Mutating an antibody Fv against an OmpA-like domain

The target is an OmpA-like domain-containing protein from Alphaproteobacteria: MSYMALFAAGSPQLIGDGQVKAAANAFLGKSCNGICRGEWPGQVFVMTHTDSVEASRNGMALSRMRAQSVKRMLVEMGVPEDRVVTLTFTDQKPLAKNAPAETNRRVEISFQVPRN

The starting Fv, numbered sequentially along each chain, is: VH: QVQLVQSGGGVVQPRRSLRLSCAASGFTLIDYVMHWVRQAPGKGLEWVAVISQEGSLKYYADSVKGRFTVSRDNSKNTLYLQMNSLRAEDTSVYYCARLVLYYDPEKGNYGVLLTWGQGTLVTVSS VL: QPVLTQPPSASGSPGQRVTISCSGSSSNIGSHTVNWYQQLPGTAPKLLIYSNDDRPSGVPDRFSGSKSGTSASLAISGLQSEDEAVYYCAASDNIPFLRVVFGGGTKLTVL

This is the structural model for those sequences.
Amino acid sequence: MSYMALFAAGSPQLIGDGQVKAAANAFLGKSCNGICRGEWPGQVFVMTHTDSVEASRNGMALSRMRAQSVKRMLVEMGVPEDRVVTLTFTDQKPLAKNAPAETNRRVEISFQVPRN
Amino acid sequence: QVQLVQSGGGVVQPRRSLRLSCAASGFTLIDYVMHWVRQAPGKGLEWVAVISQEGSLKYYADSVKGRFTVSRDNSKNTLYLQMNSLRAEDTSVYYCARLVLYYDPEKGNYGVLLTWGQGTLVTVSS
Amino acid sequence: QPVLTQPPSASGSPGQRVTISCSGSSSNIGSHTVNWYQQLPGTAPKLLIYSNDDRPSGVPDRFSGSKSGTSASLAISGLQSEDEAVYYCAASDNIPFLRVVFGGGTKLTVL
Repeated sequence: MSYMALFAAGSPQLIGDGQVKAAANAFLGKSCNGICRGEWPGQVFVMTHTDSVEASRNGMALSRMRAQSVKRMLVEMGVPEDRVVTLTFTDQKPLAKNAPAETNRRVEISFQVPRN
Repeated sequence: QVQLVQSGGGVVQPRRSLRLSCAASGFTLIDYVMHWVRQAPGKGLEWVAVISQEGSLKYYADSVKGRFTVSRDNSKNTLYLQMNSLRAEDTSVYYCARLVLYYDPEKGNYGVLLTWGQGTLVTVSS
Repeated sequence: QPVLTQPPSASGSPGQRVTISCSGSSSNIGSHTVNWYQQLPGTAPKLLIYSNDDRPSGVPDRFSGSKSGTSASLAISGLQSEDEAVYYCAASDNIPFLRVVFGGGTKLTVL
């Protein structure tokens, strides 16, 4: 399953949190999909990105703050903290001289659910 | 400016322990997934372990699982590999490596082991 | 045993073109990008090609990469004596970005 939300420019603040809440509810609902025992074997991957301007300035720190903000929101909704894995991304290619990229101020949230 | 400086190698007897260190400079370790990769003398590269940014996820190669532990101290900007119950087949040069995660609109998300330490030799012999 | 398959050796004369193959499966090369690393004798591996076919700044354009299906290829044109090294392909396997698998390496000899 995959969910996506956008951030305000230069900020860890989500423009809207509906998709993050939907991801938390889907994770918690899937964990109780007839086989829920309070144990969930999967991980929730929180993958955060910056736009090209952010990436060229302080993008890794910003991407990490975005990831931590989303992680905190998921945990506050009841997702176990040890199940949330943050991954911070850049669009600034290795050793590239002038490689501008598309605007990409987003989080992607994906996870595995138990098999039926 | 960006570098990984390794230490802690040496010669040890079988079934003993050793801890490798990998100190980062020129970048903030917490921003990156970190890997250990080893190379036995005259052989190819073998992936050993990975640790996520805040240490919430760790994976190991089957050959070291249960014996090796990867860890990080982000306040010291340093990565570690604790190697217990060492065997002769663990004899290798051990590299730490920084994984950089990228996004490209055509290729999507991907990772690259961009920065490698200089390597440290661990020799396990009686 | 290496997860990705490379020929153990390759050779060419100065000025010639050499290709090095890398074969994997749907869980690695088939689903993820391929990177190539150059290892000169006595040194750590160095990134040569990333994202199938992109070069970092400082890598000459005579190095090129490609990927098709579950296979990848590194091409070196205008072969020079300093190209004598071991070349490794690598890719993520299954869980993207968190597990890396390598080829066995190809030792390139410049004749």

None of these binders has been made or tested, so all structures and outcomes are computed predictions.

Is VH L101Q + VL Y50W likely to harm binding? Yes, likely very harmful. VH L101 in CDR-H3 rests against target L87, T88 and F89 and forms a backbone hydrogen bond with T90, while framework VL Y50 touches target P94. The variant has no reliable placement, perhaps because polar glutamine suits that largely hydrophobic patch poorly. The start remains the working design.

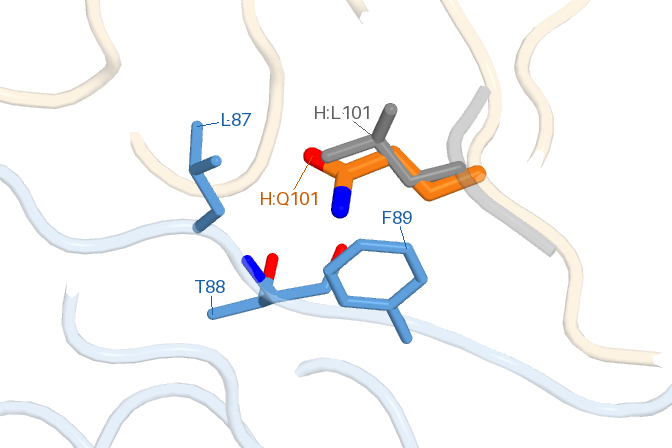
VH L101Q is overlaid on the earlier pose by target L87, T88 and F89, with the old side chain gray, the new orange and target residues blue. Here and below, any dashes link polar atoms that lie close in one sampled model; only those that persist from model to model count as bonds in the text.

Judge VH Q53N + E54D + L101F: does predicted binding drop? Yes, steeply. In CDR-H2, VH Q53 and E54 hydrogen-bond to target T88 and Q68, respectively. Shorter side chains may fail to reach, and phenylalanine may crowd the leucine's site. No convincing complex emerges.

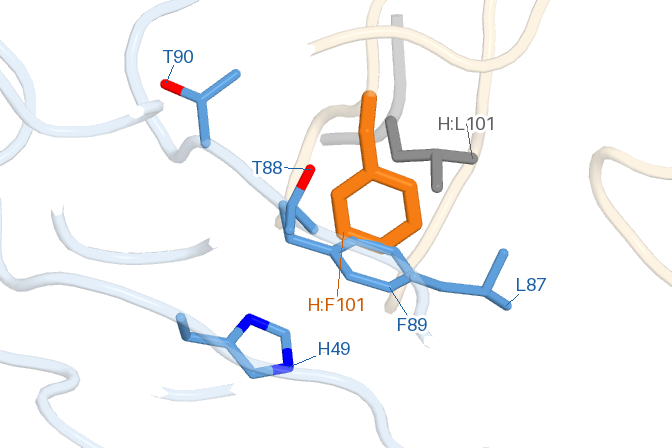
VH L101F is overlaid on the earlier pose by target L87, F89 and T90.

Does VH I30E + Q53D + Y110F affect binding? It seems to: predicted binding weakens greatly. VH I30 in CDR-H1 leans on target R64, VH Q53 bonds to target T88, and VH Y110 in CDR-H3 only grazes target F89 and K93. Glutamate might seem a good partner for arginine, but the variant cannot be placed with confidence.

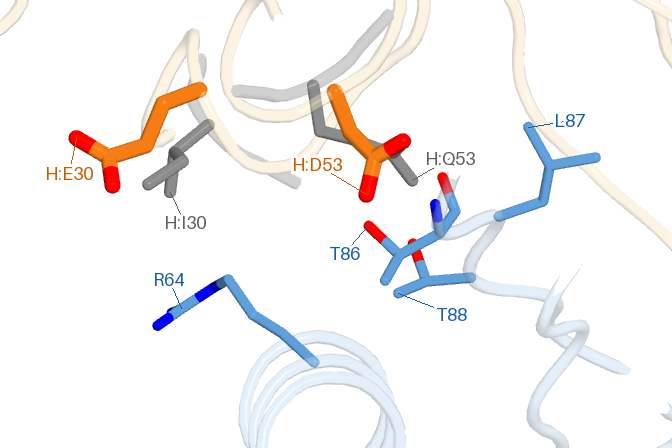
VH I30E + Q53D is overlaid on the earlier pose by target R64 and T88.

Is the predicted effect of VH S56D + Y102F on affinity positive, negative or null? Positive. VH S56 in CDR-H2 hardly reaches the target, whereas aspartate forms a salt bridge with target K71, contacts V85 and hydrogen-bonds to T86. In CDR-H3, VH F102 keeps target T90 and Q92 but releases K93 and P94. The new polar bonds plausibly outweigh losses here and elsewhere, and this becomes the working design.

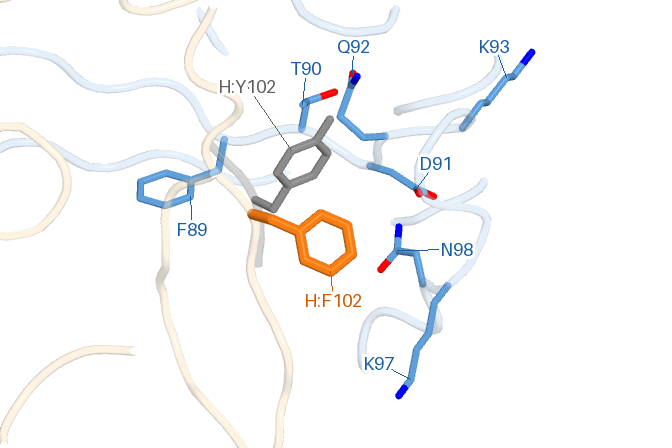
VH Y102F is shown with target T90, Q92 and K93.

Is VH S52T + VH D56N + VL P96K expected to be affinity-enhancing, reducing or neutral? Affinity-enhancing. Threonine's extra methyl may be what brings VH position 52, previously a marginal CDR-H2 contact, against target V85. VH N56 trades the salt bridge for hydrogen bonds to the backbone of target D82 and V84. In CDR-L3, where proline makes no lasting contact, the longer VL K96 lies against target F45 and hydrogen-bonds to S110. All three carry forward, their separate contributions unknown.

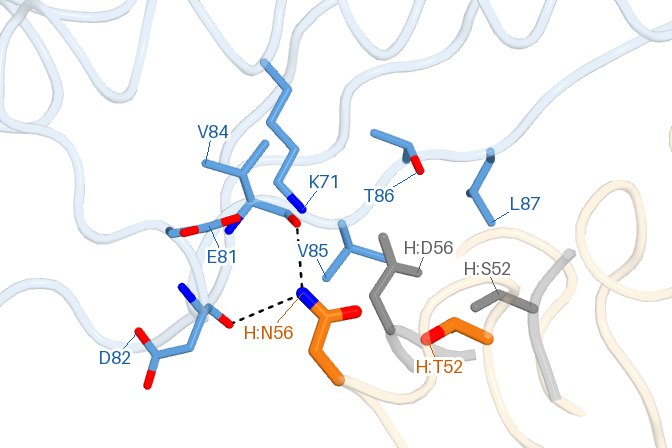
VH S52T + D56N is shown with target K71, D82, V84 and V85.

Does VH Y103V + VL R55Q raise, lower or preserve predicted binding? It lowers it. The ring of VH Y103 in CDR-H3 nestles against target H49, N104 and R106, which the smaller valine only brushes. VL Q55 in CDR-L2 adds just a glancing touch on target L95, so lost packing is the likelier cause. Neither mutation is kept.

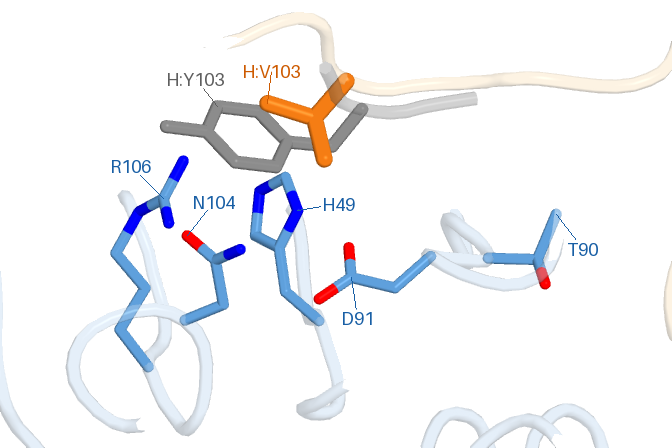
VH Y103V is shown with target H49, N104 and R106.

Is VH Q53L + F102L + D104N likely to harm binding? Yes, likely severely, and no dependable pose is found. Leucine cannot make the side-chain hydrogen bonds from VH Q53 to target T88. The round also removes the VH F102 ring, by now touching target T90 and Q92 to P94, and the charge pairing VH D104 in CDR-H3 with target K93.

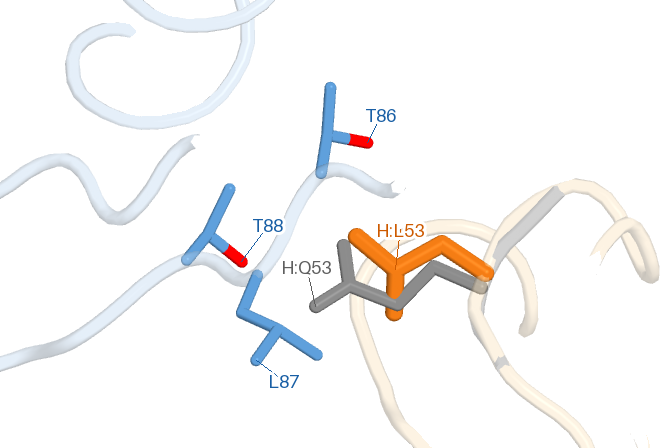
VH Q53L is overlaid on the earlier pose by target T86, L87 and T88.

Judge VH D31T + N56H: does modelled binding drop? Yes, sharply. VH D31 in CDR-H1 forms a salt bridge with target R64, and VH N56 bonds to the target backbone. The variant sits differently, with VH T31 on target Y3 and A22 and VH H56 on target I15. Losing the charge and the compact amide may undermine the original fit.

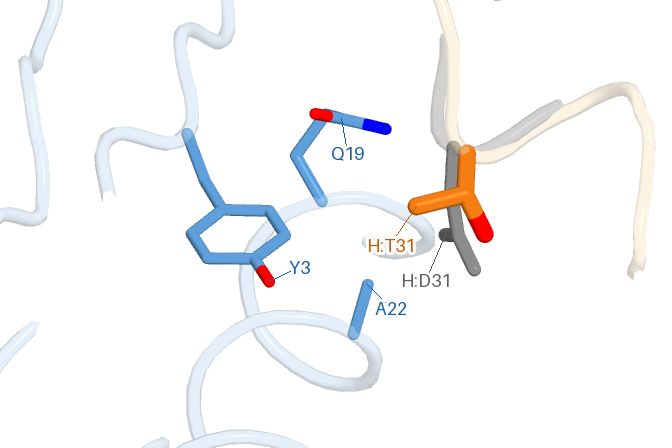
VH D31T is shown by target Y3, Q19 and A22, with the old binder overlaid on the new pose.

Does VH L57Y + L101F + N109D affect binding? It seems to: computed binding is far weaker, with no trustworthy pose. VH L57 in CDR-H2 covers target Q43, F45 and V85, and rings may be too bulky there and at VH position 101. VH N109 in CDR-H3 hydrogen-bonds to target E108, which aspartate would probably repel.

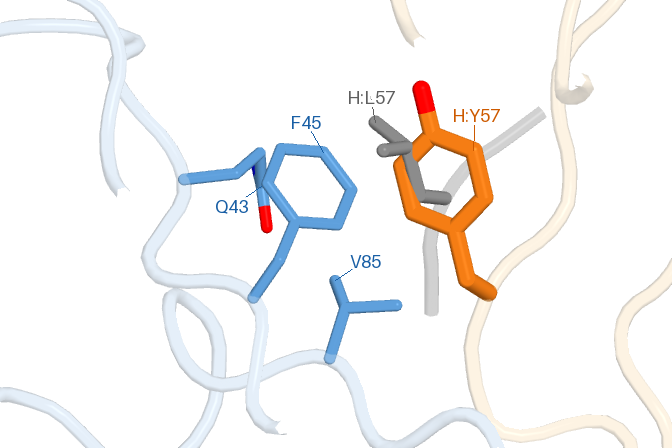
VH L57Y is shown with target Q43, F45 and V85.

Is the expected effect of VH F102N + VL I95P on affinity positive, negative or null? Positive. VH N102 exchanges ring packing along the target loop for a hydrogen bond to target D91, and VL Y50 and P56 gain contacts with target L95 and P94, respectively. VL position 95 in CDR-L3 has no persistent contact before or after, so contacts cannot explain any part it plays. Both mutations join the working design.

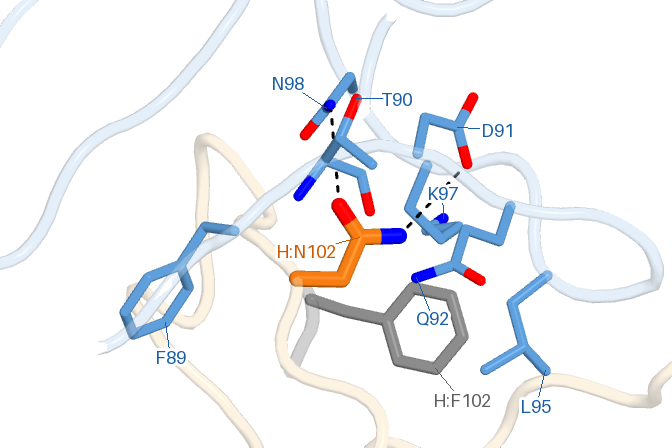
VH F102N is shown with target T90, D91 and Q92.

Is VH Q53Y + VL N94D predicted to be affinity-enhancing, reducing or neutral? Strongly affinity-reducing, with the binder's placement left uncertain. VH Q53 bonds to both backbone and side chain of target T88, an arrangement a bulky tyrosine probably cannot copy. VL N94 in CDR-L3 only skims target R115, and any attraction to aspartate fails to rescue the pair.

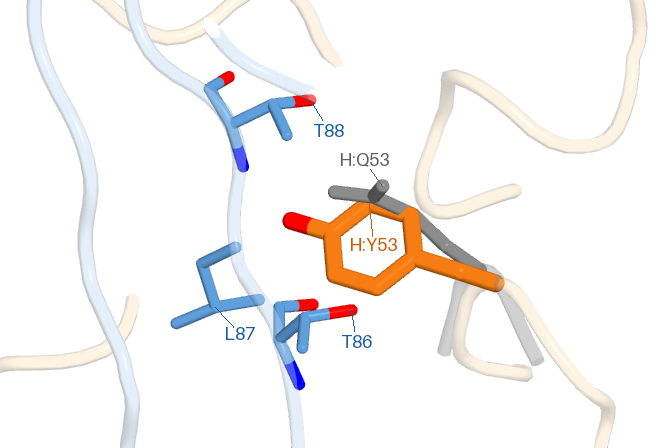
VH Q53Y is overlaid on the earlier pose by target T86, L87 and T88.

Does VH N109E + VL P56A raise, lower or preserve modelled binding? It lowers it. VH E109 gains a salt bridge with target R106 and a hydrogen bond to H49, but puts negative charge beside target E108, the asparagine's former partner. VL A56 in CDR-L2 lets go of target P94, as does VH L114. Repulsion and lost packing may outweigh the gains.

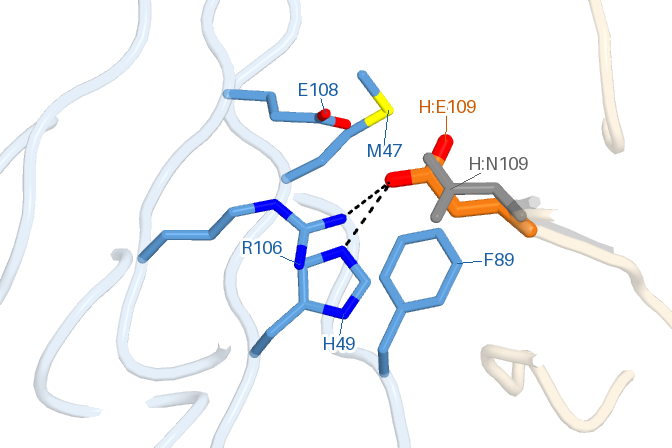
VH N109E is shown with target H49, R106 and E108.

Is VH L101Y + Y103K likely to harm binding? Yes, likely very harmful, and no clear binding mode appears. Tyrosine may overfill the leucine's place on target L87 and F89, while lysine swaps a ring lying on target H49 and R106 for a charge that the arginine could repel.

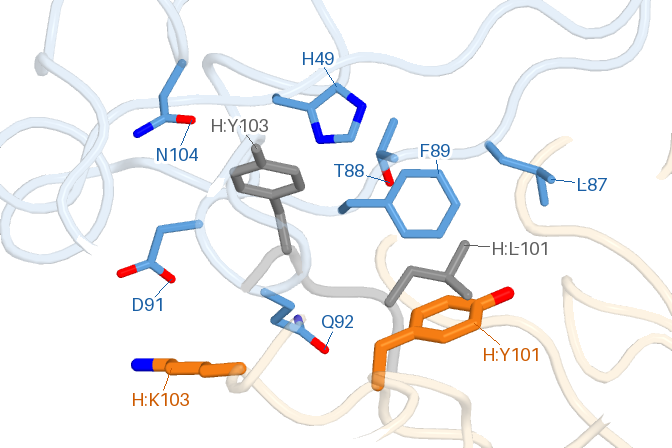
VH L101Y + Y103K is shown with target H49, L87 and F89.

Judge VH N56Q + N102Y: does predicted binding drop? Yes, by a lot. The longer VH Q56 keeps the backbone bond to target V84 but merely touches D82. VH Y102 gives up the bond to target D91 for packing on T90 and Q92 to P94. Lost hydrogen bonds may matter, though the contacts hardly explain so large a fall.

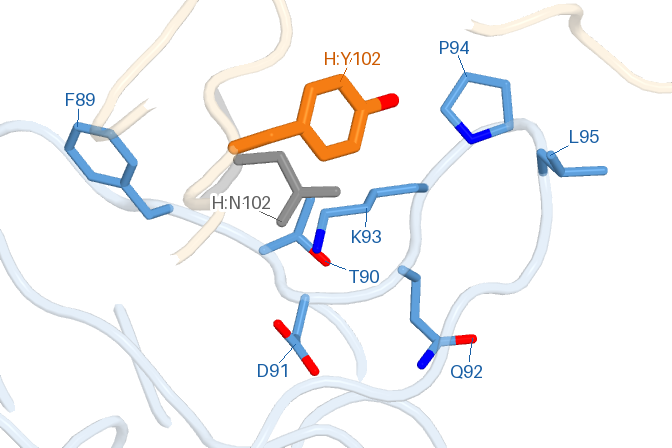
VH N102Y is shown with target D91, Q92, K93 and P94.

Does VH Y103F + L114M affect binding? It seems to: predicted binding weakens. VH F103 retains the ring contacts with target H49 and R106, while methionine shifts VH position 114 in CDR-H3 from target P94 to L95. Elsewhere, VH Q53 loses part of its hold on target T88, so the cost may be indirect.

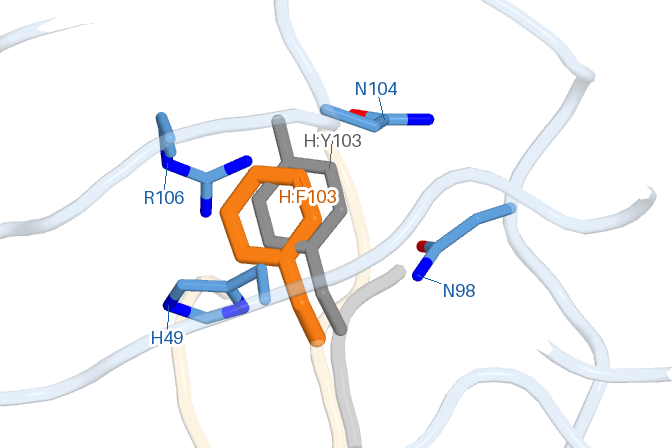
VH Y103F is shown with target H49, N104 and R106.

Is the computed effect of VH Q53N + VL K96I on affinity positive, negative or null? Strongly negative, without a credible pose. Asparagine may be too short to keep glutamine's bonds to target T88. VL K96 lies along target F45 and M47 and hydrogen-bonds to S110, a bond isoleucine's side chain cannot make. The working design stands.

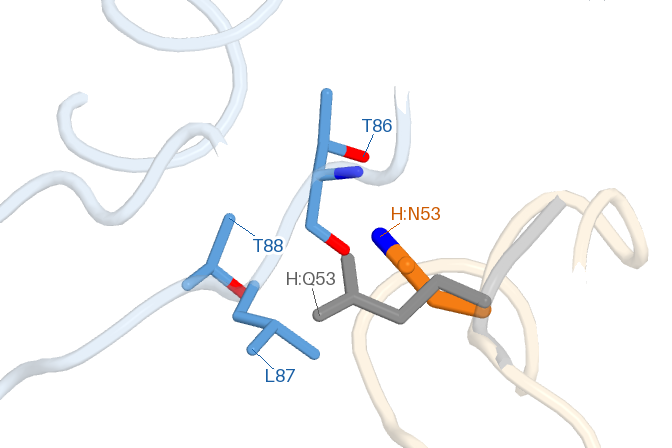
VH Q53N is overlaid on the earlier pose by target T86, L87 and T88.

The best design carries VH S52T + S56N + Y102N and VL I95P + P96K, and is predicted to bind far better than the start: VH: QVQLVQSGGGVVQPRRSLRLSCAASGFTLIDYVMHWVRQAPGKGLEWVAVITQEGNLKYYADSVKGRFTVSRDNSKNTLYLQMNSLRAEDTSVYYCARLVLNYDPEKGNYGVLLTWGQGTLVTVSS VL: QPVLTQPPSASGSPGQRVTISCSGSSSNIGSHTVNWYQQLPGTAPKLLIYSNDDRPSGVPDRFSGSKSGTSASLAISGLQSEDEAVYYCAASDNPKFLRVVFGGGTKLTVL

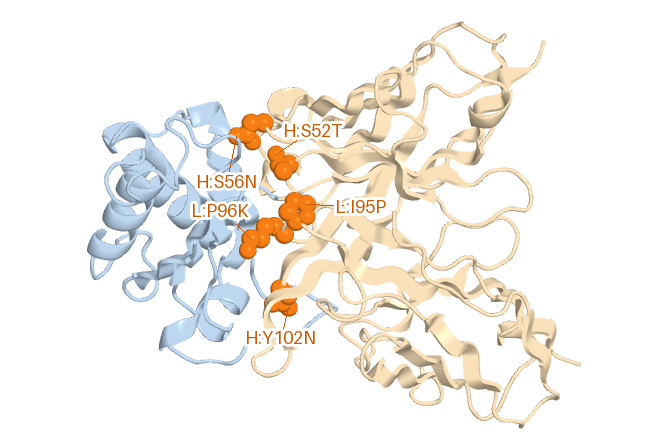
The whole complex shows the target in pale blue, the binder in pale orange and side chains changed from the start as orange spheres.

The predictions favor a binder centered on the target strand from V84 to F89, with glutamine at VH 53 bonding to target T88 and leucine at VH 101 covering target L87 and F89. Every round that replaces either loses a reliable pose, though always alongside other mutations. Around this core, they favor asparagines at VH 56, 102 and 109 for hydrogen bonding, aspartate at VH 31 opposite target R64, and tyrosine at VH 103 against target H49 and R106. They also favor threonine at VH 52 on target V85, lysine at VL 96 reaching target F45 and S110, and nonpolar VH L114 and VL P56 on target P94. Since no mutation is tried alone, these preferences are inferences. The predictions argue against resizing the two core side chains, removing the ring at VH 103, or placing an acid beside target E108.